Engineer: What surface does this nanobody cover on its target, a DUF3601 domain-containing protein from Bacillota?

Analyst: A helical stretch near the N-terminus, several strands and the adjoining loops, mixing aromatic and polar side chains. Every structure and outcome here is computed, with effects inferred by comparing modelled interfaces rather than measured.

Engineer: Both chains are numbered sequentially, without antibody numbering.

Target: MTGPKKIGFWSDLKAENIGKQRGFLYNGHKYRVIKDFIDYDGTTHNKGEVWTFLAYSFNYYDNGLQWFITFDGDEEWSIPLFLDDMEQQDIDSHPEVYIEVYN

Starting binder: QVQLVETGGGLVQPGGSLRLSCTASGFDFSKYNMTWYRQAPGKQRELVAVINYNGSEANYTDSVRGRFTISRDNTKNMVYLQMNSLKPEDTAVYYCNVQGGRSWGQGTQVTVSS

In silico complex, binder last:
Amino acid sequence: MTGPKKIGFWSDLKAENIGKQRGFLYNGHKYRVIKDFIDYDGTTHNKGEVWTFLAYSFNYYDNGLQWFITFDGDEEWSIPLFLDDMEQQDIDSHPEVYIEVYN
Amino acid sequence: QVQLVETGGGLVQPGGSLRLSCTASGFDFSKYNMTWYRQAPGKQRELVAVINYNGSEANYTDSVRGRFTISRDNTKNMVYLQMNSLKPEDTAVYYCNVQGGRSWGQGTQVTVSS
């Protein structure tokens, strides 16, 4: 996981491979981790971790995925995933196993 | 297939300037945000700057804001980093990439020393 950066550092940049919605992840919605997972940087995201989803980027030519999130609305973080890794592909394909909507 | 070639590094005195260049190929360059990273010996690679697909917006890490300028030329598939007021802590190998990219070039060494 990379950061912190000021809010909007990645998520406010426009590009064809940046989106505000991916699967059940929507801009401005909160999510809780319900199953531990390890991201591409080697950071463990433990059960009970909560954040707001801002945006994603996806590079189809090398399968690089990033989720842009905020814990507090003031700072932005990138959760990197690599879809050539089977576990990290599973996180993107079946996010409901790892994260849930948090109200 | 993705190829990234960084050039323009060198040895410079504190307060000096360098301009780095990156040639990118193997993808549709004008559709993607581009990033400069740097890696000092024994440290993790860190983000320096990002520029959006058409060059209209850029963001910088705090330690380089006001000193470094990222730019791009989509007609040449190039991204640049103008580095002014260089400090010894800017000493690193500099890499360009697509934002979130997983393929890396060789980088270009920048050394700031008296």
């Amino acid at each position: 996981m990379t950061g912190p950066k000021k809010i909007g550092f990645w998520s406010d940049l426009k590009a064809e491979n940046i989106g505000k919605q991916r699967g059940f992840l929507y801009n401005g919605h909160k999510y809780r981790v319900i199953k531990d997972f390890i991201d591409y940087d080697g950071t463990t995201h433990n059960k009970g971790e909560v954040w707001t989803f801002l945006a994603y980027s996806f590079n189809y030519y090398d399968n690089g995925l990033q989720w842009f999130i905020t814990f507090d609305g003031d700072e932005e973080w990138s959760i990197p995933l690599f879809l050539d890794d089977m576990e990290q592909q599973d996180i993107d394909s079946h996010p409901e196993v790892y994260i849930e909507v948090y109200n | 297939q993705v190829q990234l070639v960084e050039t323009g590094g060198g040895l410079v005195q504190p307060g000096g300037s360098l301009r780095l260049s990156c040639t990118a190929s193997g993808f549709d360059f004008s559709k993607y945000n581009m990033t400069w990273y740097r890696q000092a010996p024994g440290k993790q690679r860190e983000l320096v700057a990002v520029i959006n697909y058409n060059g209209s917006e850029a963001n910088y890490t705090d330690s380089v804001r006001g000193r470094f300028t990222i730019s791009r030329d989509n007609t040449k598939n190039m991204v640049y980093l103008q580095m002014n007021s260089l400090k010894p802590e800017d000493t690193a190998v500099y890499y360009c990439n697509v934002q979130g990219g997983r393929s890396w070039g060789q980088g270009t060494q920048v050394t700031v020393s008296s």

The first trial puts aspartate in place of Asn33 in CDR1 and lysine in place of Gly101 in CDR3. Asn33 grazes target Leu13, Lys14, Ala15 and Ile18, and Gly101 grazes target Asn59 and Asp62. Is predicted binding preserved?

Analyst: No, it's greatly reduced, and no reliable binding arrangement emerges. Either new charge may be poorly accommodated.

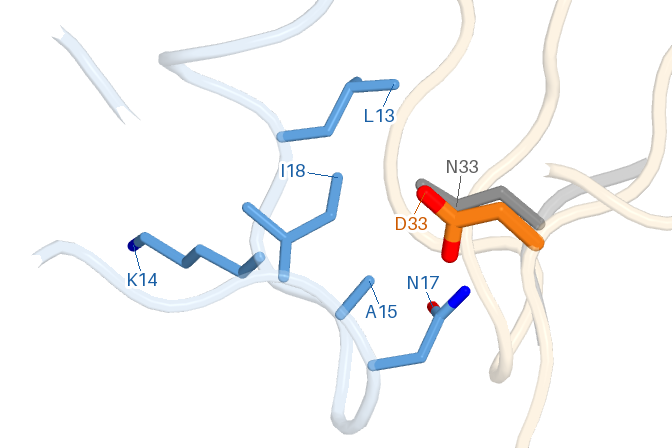
Aspartate in place of Asn33 near target Leu13, Lys14 and Ile18, with the old side chain gray, the new one orange and target residues blue. In every panel, a dashed line is a polar contact in that particular model; the description keeps to bonds found in a majority of the models.

Engineer: Take tyrosine in place of both Asn33 and CDR3's Ser103, which brushes target Asp62. Is predicted binding better, or not?

Analyst: It's far worse, and the model cannot place the binder confidently. A ring may crowd position 33, though neither replacement is isolated.

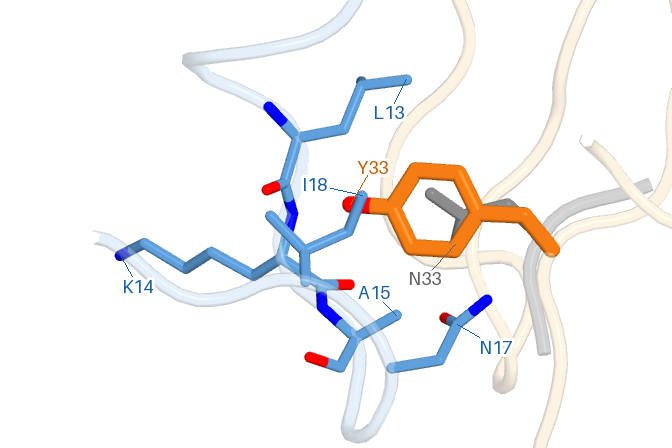
Tyrosine in place of Asn33 near target Leu13, Ala15 and Ile18.

Engineer: Suppose we had only phenylalanine in place of Ser103, beside target Asp62. What would happen to binding?

Analyst: It would likely improve, so this becomes the working design. The ring scarcely meets Asp62. Elsewhere, binder Arg102 gains a salt bridge to target Asp84 and framework Leu47 reaches target Lys5, while some CDR3 backbone hydrogen bonds disappear. The benefit may be indirect.

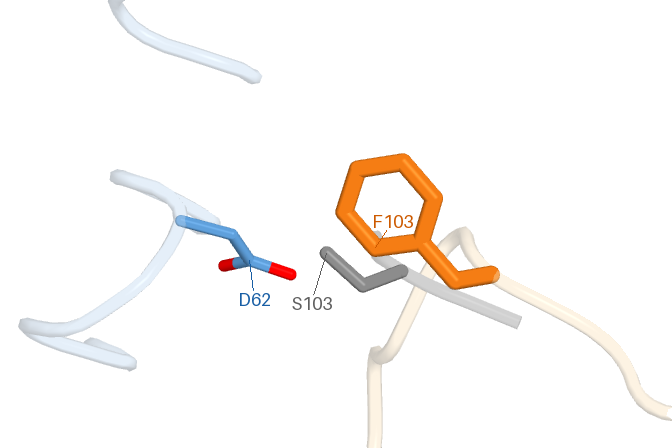
Phenylalanine in place of Ser103 beside target Asp62.

Engineer: Now alanine in place of CDR1's Tyr32, which rests against target Asn17, Asn59 and Tyr61. Predicted gain, loss, or wash?

Analyst: Loss. Alanine only skims Tyr61, and new CDR2 contacts with target Lys14 don't compensate. The ring probably fills space that a methyl group cannot.

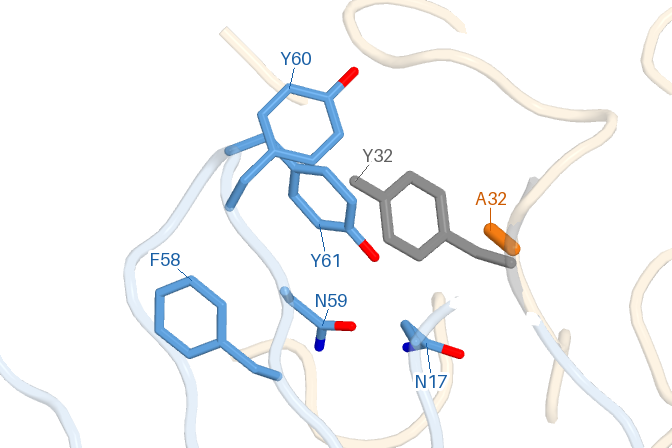
Alanine in place of Tyr32 near target Asn17, Asn59 and Tyr61.

Engineer: Next, serine in place of the binder's Asn59 in CDR2, and leucine in place of Phe103. The asparagine lies against target Phe9 and hydrogen-bonds to its backbone; Phe103 grazes target Asp62. Characterise the predicted outcome.

Analyst: Severely impaired binding, with no dependable placement. Serine may be too short to reach that backbone, but leucine could also contribute.

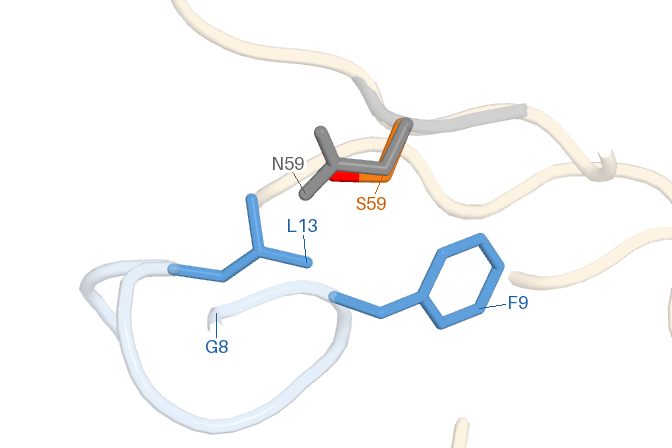
Serine in place of binder Asn59 near target Gly8, Phe9 and Leu13.

Engineer: Consider glycine in place of Tyr32, removing the ring beside target Tyr61, and isoleucine in place of CDR3's Gly100, which skims target Asn59, Gln66 and Phe82. Does predicted binding survive?

Analyst: No, it drops sharply, and the complex becomes uncertain. Losing that ring already hurt, and a branched side chain may crowd position 100.

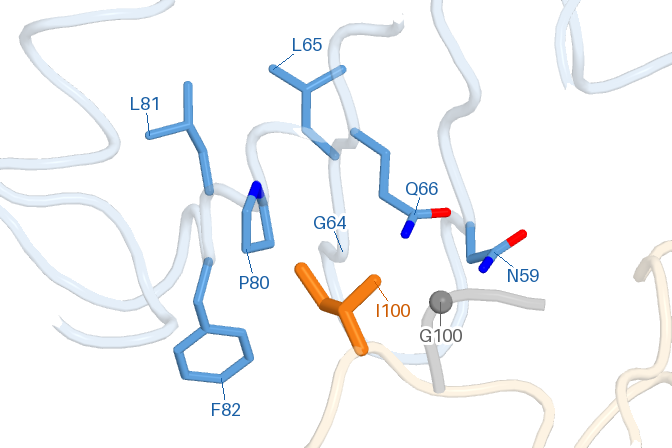
Isoleucine in place of Gly100 near target Asn59, Gln66 and Phe82.

Engineer: In CDR3, take methionine in place of Val98, which touches target Tyr61, and histidine in place of Arg102, which meets target Phe82 and pairs with Asp84. Is binding expected to be better?

Analyst: No, worse. Methionine contacts target Asn59 instead. Histidine sits against target Tyr40, Asp62 and Phe82, but the salt bridge is gone. Losing arginine's reach and charge may matter, though both replacements come together.

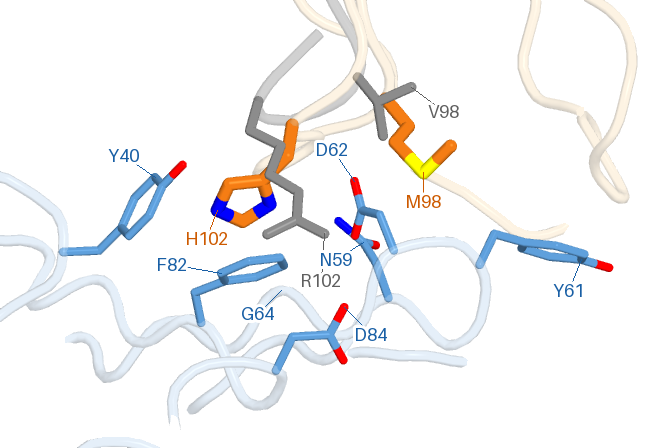
Histidine in place of Arg102 and methionine in place of Val98 near target Asn59, Tyr61, Phe82 and Asp84.

Engineer: Suppose we introduce glutamine in place of CDR2's Asn52, which touches target Leu13, and serine in place of Gly100, which grazes target Gln66. What happens?

Analyst: Binding would likely improve, and both enter the working design. Glutamine hydrogen-bonds to the backbone of target Lys14. Serine nestles against target Ser57, Gly64 and Gln66, hydrogen-bonding to Ser57 and Gln66. A longer amide and a compact hydroxyl plausibly reach polar partners that were out of range, but neither earns sole credit.

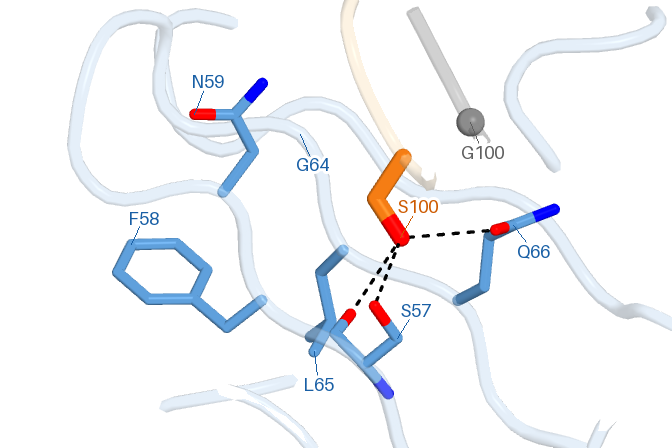
Serine in place of Gly100 near target Ser57, Gly64 and Gln66.

Engineer: A quick check on tyrosine in place of CDR1's Asp28, whose backbone now hydrogen-bonds to target Tyr61: predicted gain, loss, or wash?

Analyst: A large loss, with no trustworthy arrangement of the complex. The contacts don't explain it, since a backbone bond needs no particular side chain.

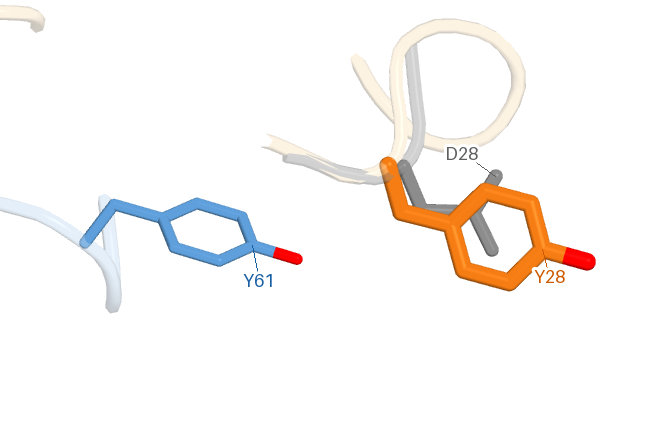
Tyrosine in place of Asp28 beside target Tyr61.

Engineer: Take tyrosine in place of Asp28 again, with serine in place of Phe103, whose backbone now bonds to target Asp62. How would you characterise the prediction?

Analyst: Improved binding, and the working design takes both. Tyr28 keeps the backbone bond to target Tyr61. Ser103 keeps its own to Asp62 and adds a side-chain hydrogen bond, as suits a hydroxyl facing a carboxylate. Serine rescues the Tyr28 variant, so these positions appear interdependent; tyrosine's own benefit is unproven.

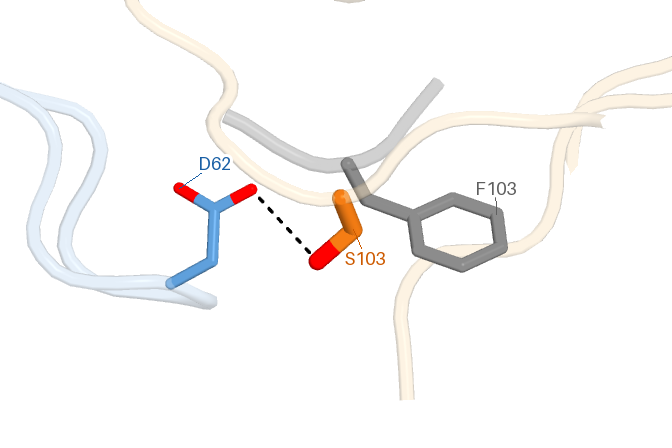
Serine in place of Phe103 beside target Asp62.

Engineer: Now isoleucine in place of Val98, currently just brushing target Asn59, and threonine in place of Ser100, bonded to target Ser57 and Gln66. Is predicted binding preserved?

Analyst: No, it's much reduced. Isoleucine presses on target Asn59. Threonine keeps the side-chain bonds and reaches target Leu65, but the bonds involving backbone atoms vanish. Extra bulk at either position may displace the loop.

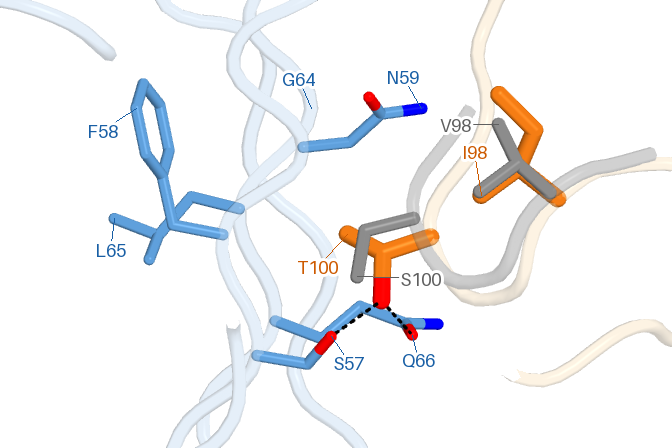
Threonine in place of Ser100 and isoleucine in place of Val98 near target Ser57, Asn59 and Gln66.

Engineer: With serine in place of Asn33, lightly touching target Leu13, Lys14, Ala15 and Ile18, is predicted binding better, or not?

Analyst: It's worse. Serine grazes the same residues, while binder Gln99 leaves target Ser57 for Gln66. Asparagine may support the neighbouring loops, but the contacts give no clear cause.

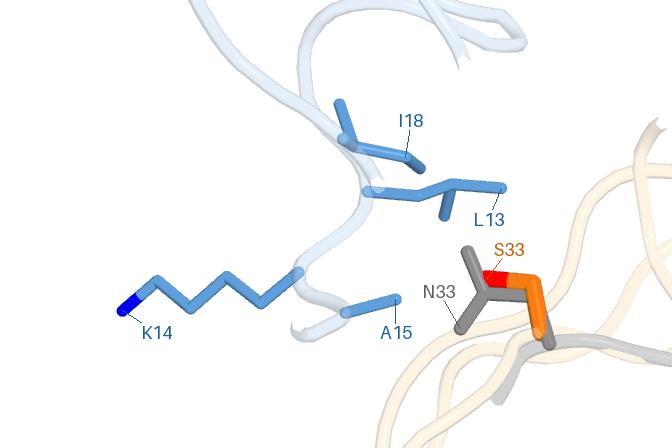
Serine in place of Asn33 near target Leu13, Lys14, Ala15 and Ile18.

Engineer: Suppose we put aspartate in place of CDR3's Gln99, which lies against target Ser57, and threonine in place of Ser103, bonded to target Asp62. What would follow?

Analyst: Binding would probably weaken greatly. Aspartate hydrogen-bonds to Ser57, but threonine retains only the backbone bond to Asp62, and binder Ser100 loses its bonds to target Gln66. Either replacement could be disturbing that polar network.

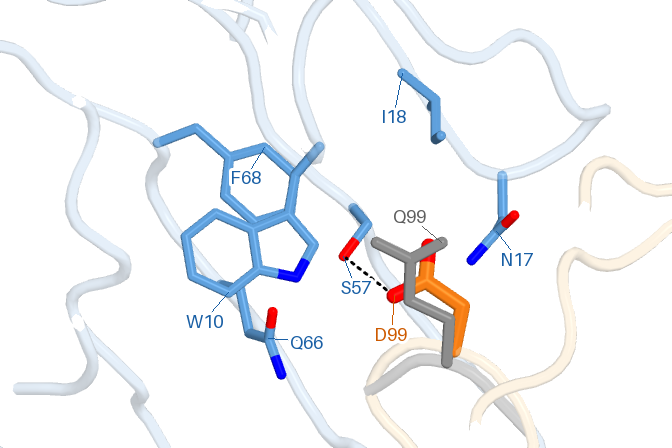
Aspartate in place of Gln99 near target Trp10, Ser57 and Gln66.

Engineer: And isoleucine in place of Tyr32, now resting on target Asn17 and Tyr61: predicted gain, loss, or wash?

Analyst: Loss. Isoleucine only brushes target Asn17 and Asn59 and misses Tyr61. Together with the alanine result, this suggests that the ring's shape matters beyond hydrophobicity.

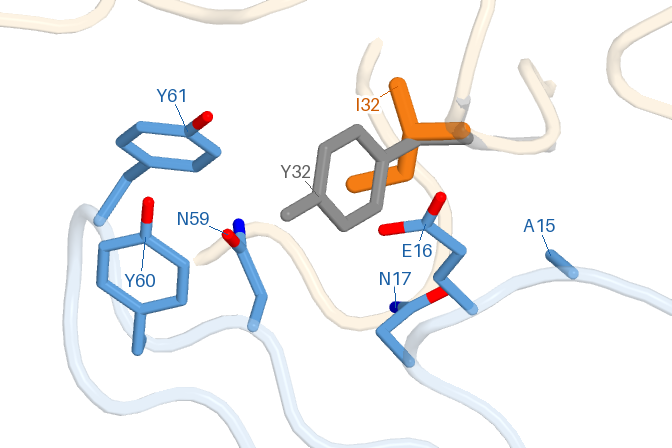
Isoleucine in place of Tyr32 near target Asn17, Asn59 and Tyr61.

Engineer: Characterise the prediction for aspartate in place of binder Asn59, bonded to target Phe9's backbone, with threonine in place of Val98, grazing target Asn59.

Analyst: Impaired binding. Aspartate gains a salt bridge to target Lys6 but loses the Phe9 backbone bond, plausibly because it lacks an amide donor. Threonine hydrogen-bonds to target Asn59 and Tyr61, while binder Tyr28 loses its bond to Tyr61. The new polar contacts apparently don't repay the losses.

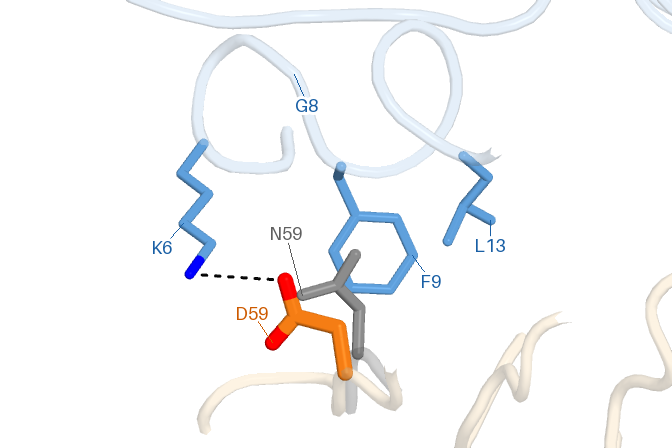
Aspartate in place of binder Asn59 near target Lys6 and Phe9.

Engineer: Is predicted binding preserved with asparagine in place of Gln99, which leans on target Ser57?

Analyst: No, it's greatly reduced. Asparagine touches target Gln66 and makes a backbone bond to target Asn59, but binder Ser100 loses its bonds to Ser57, and Tyr28 its bond to target Tyr61. As with aspartate, a shorter side chain may misalign the neighbouring serine.

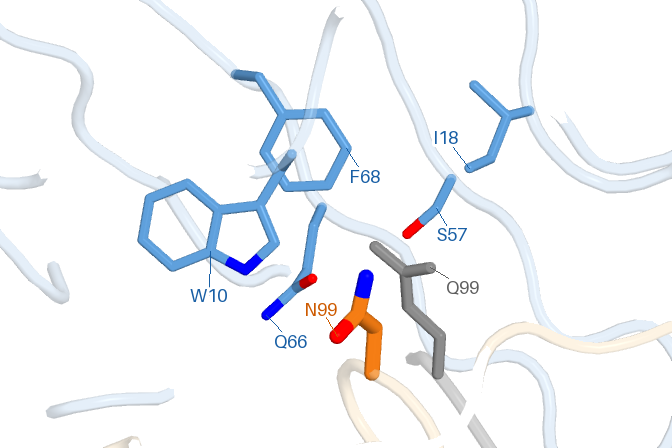
Asparagine in place of Gln99 near target Trp10, Ser57 and Gln66.

Engineer: Which design comes out best overall?

Analyst: The one with tyrosine in place of Asp28, glutamine in place of Asn52 and serine in place of Gly100, with Ser103 restored. Its interface is confidently modelled, and its predicted binding is far better than the starting design's.

Final binder: QVQLVETGGGLVQPGGSLRLSCTASGFYFSKYNMTWYRQAPGKQRELVAVIQYNGSEANYTDSVRGRFTISRDNTKNMVYLQMNSLKPEDTAVYYCNVQSGRSWGQGTQVTVSS

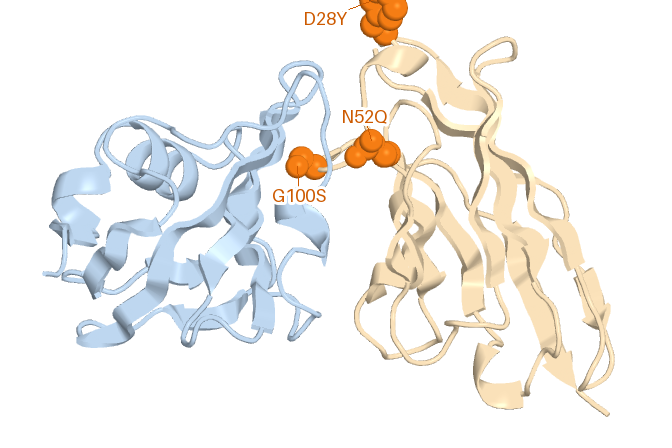
The whole final complex, with the target pale blue, the binder pale orange and side chains that differ from the start as orange spheres.

Engineer: What does this target want from a binder?

Analyst: The predictions favor an aromatic ring at binder position 32 against target Asn17 and Tyr61, with hydrophobic Leu47 and Val50 covering target Phe9. They favor amides at binder positions 52 and 59, reaching the backbone of target Lys14 and Phe9. In CDR3, they favor full-length Gln99 beside a small hydroxyl at 100, facing target Ser57 and Gln66, then Arg102 against target Tyr40 and Phe82. Where the binder has Tyr28, they favor Ser103 facing target Asp62.

They argue against replacing binder Asn33, removing the ring at 32, shortening Gln99 or pairing Tyr28 with Phe103. Less certainly, since those replacements came in pairs, they disfavor branched side chains at 100, lysine at 101 and departures from Val98.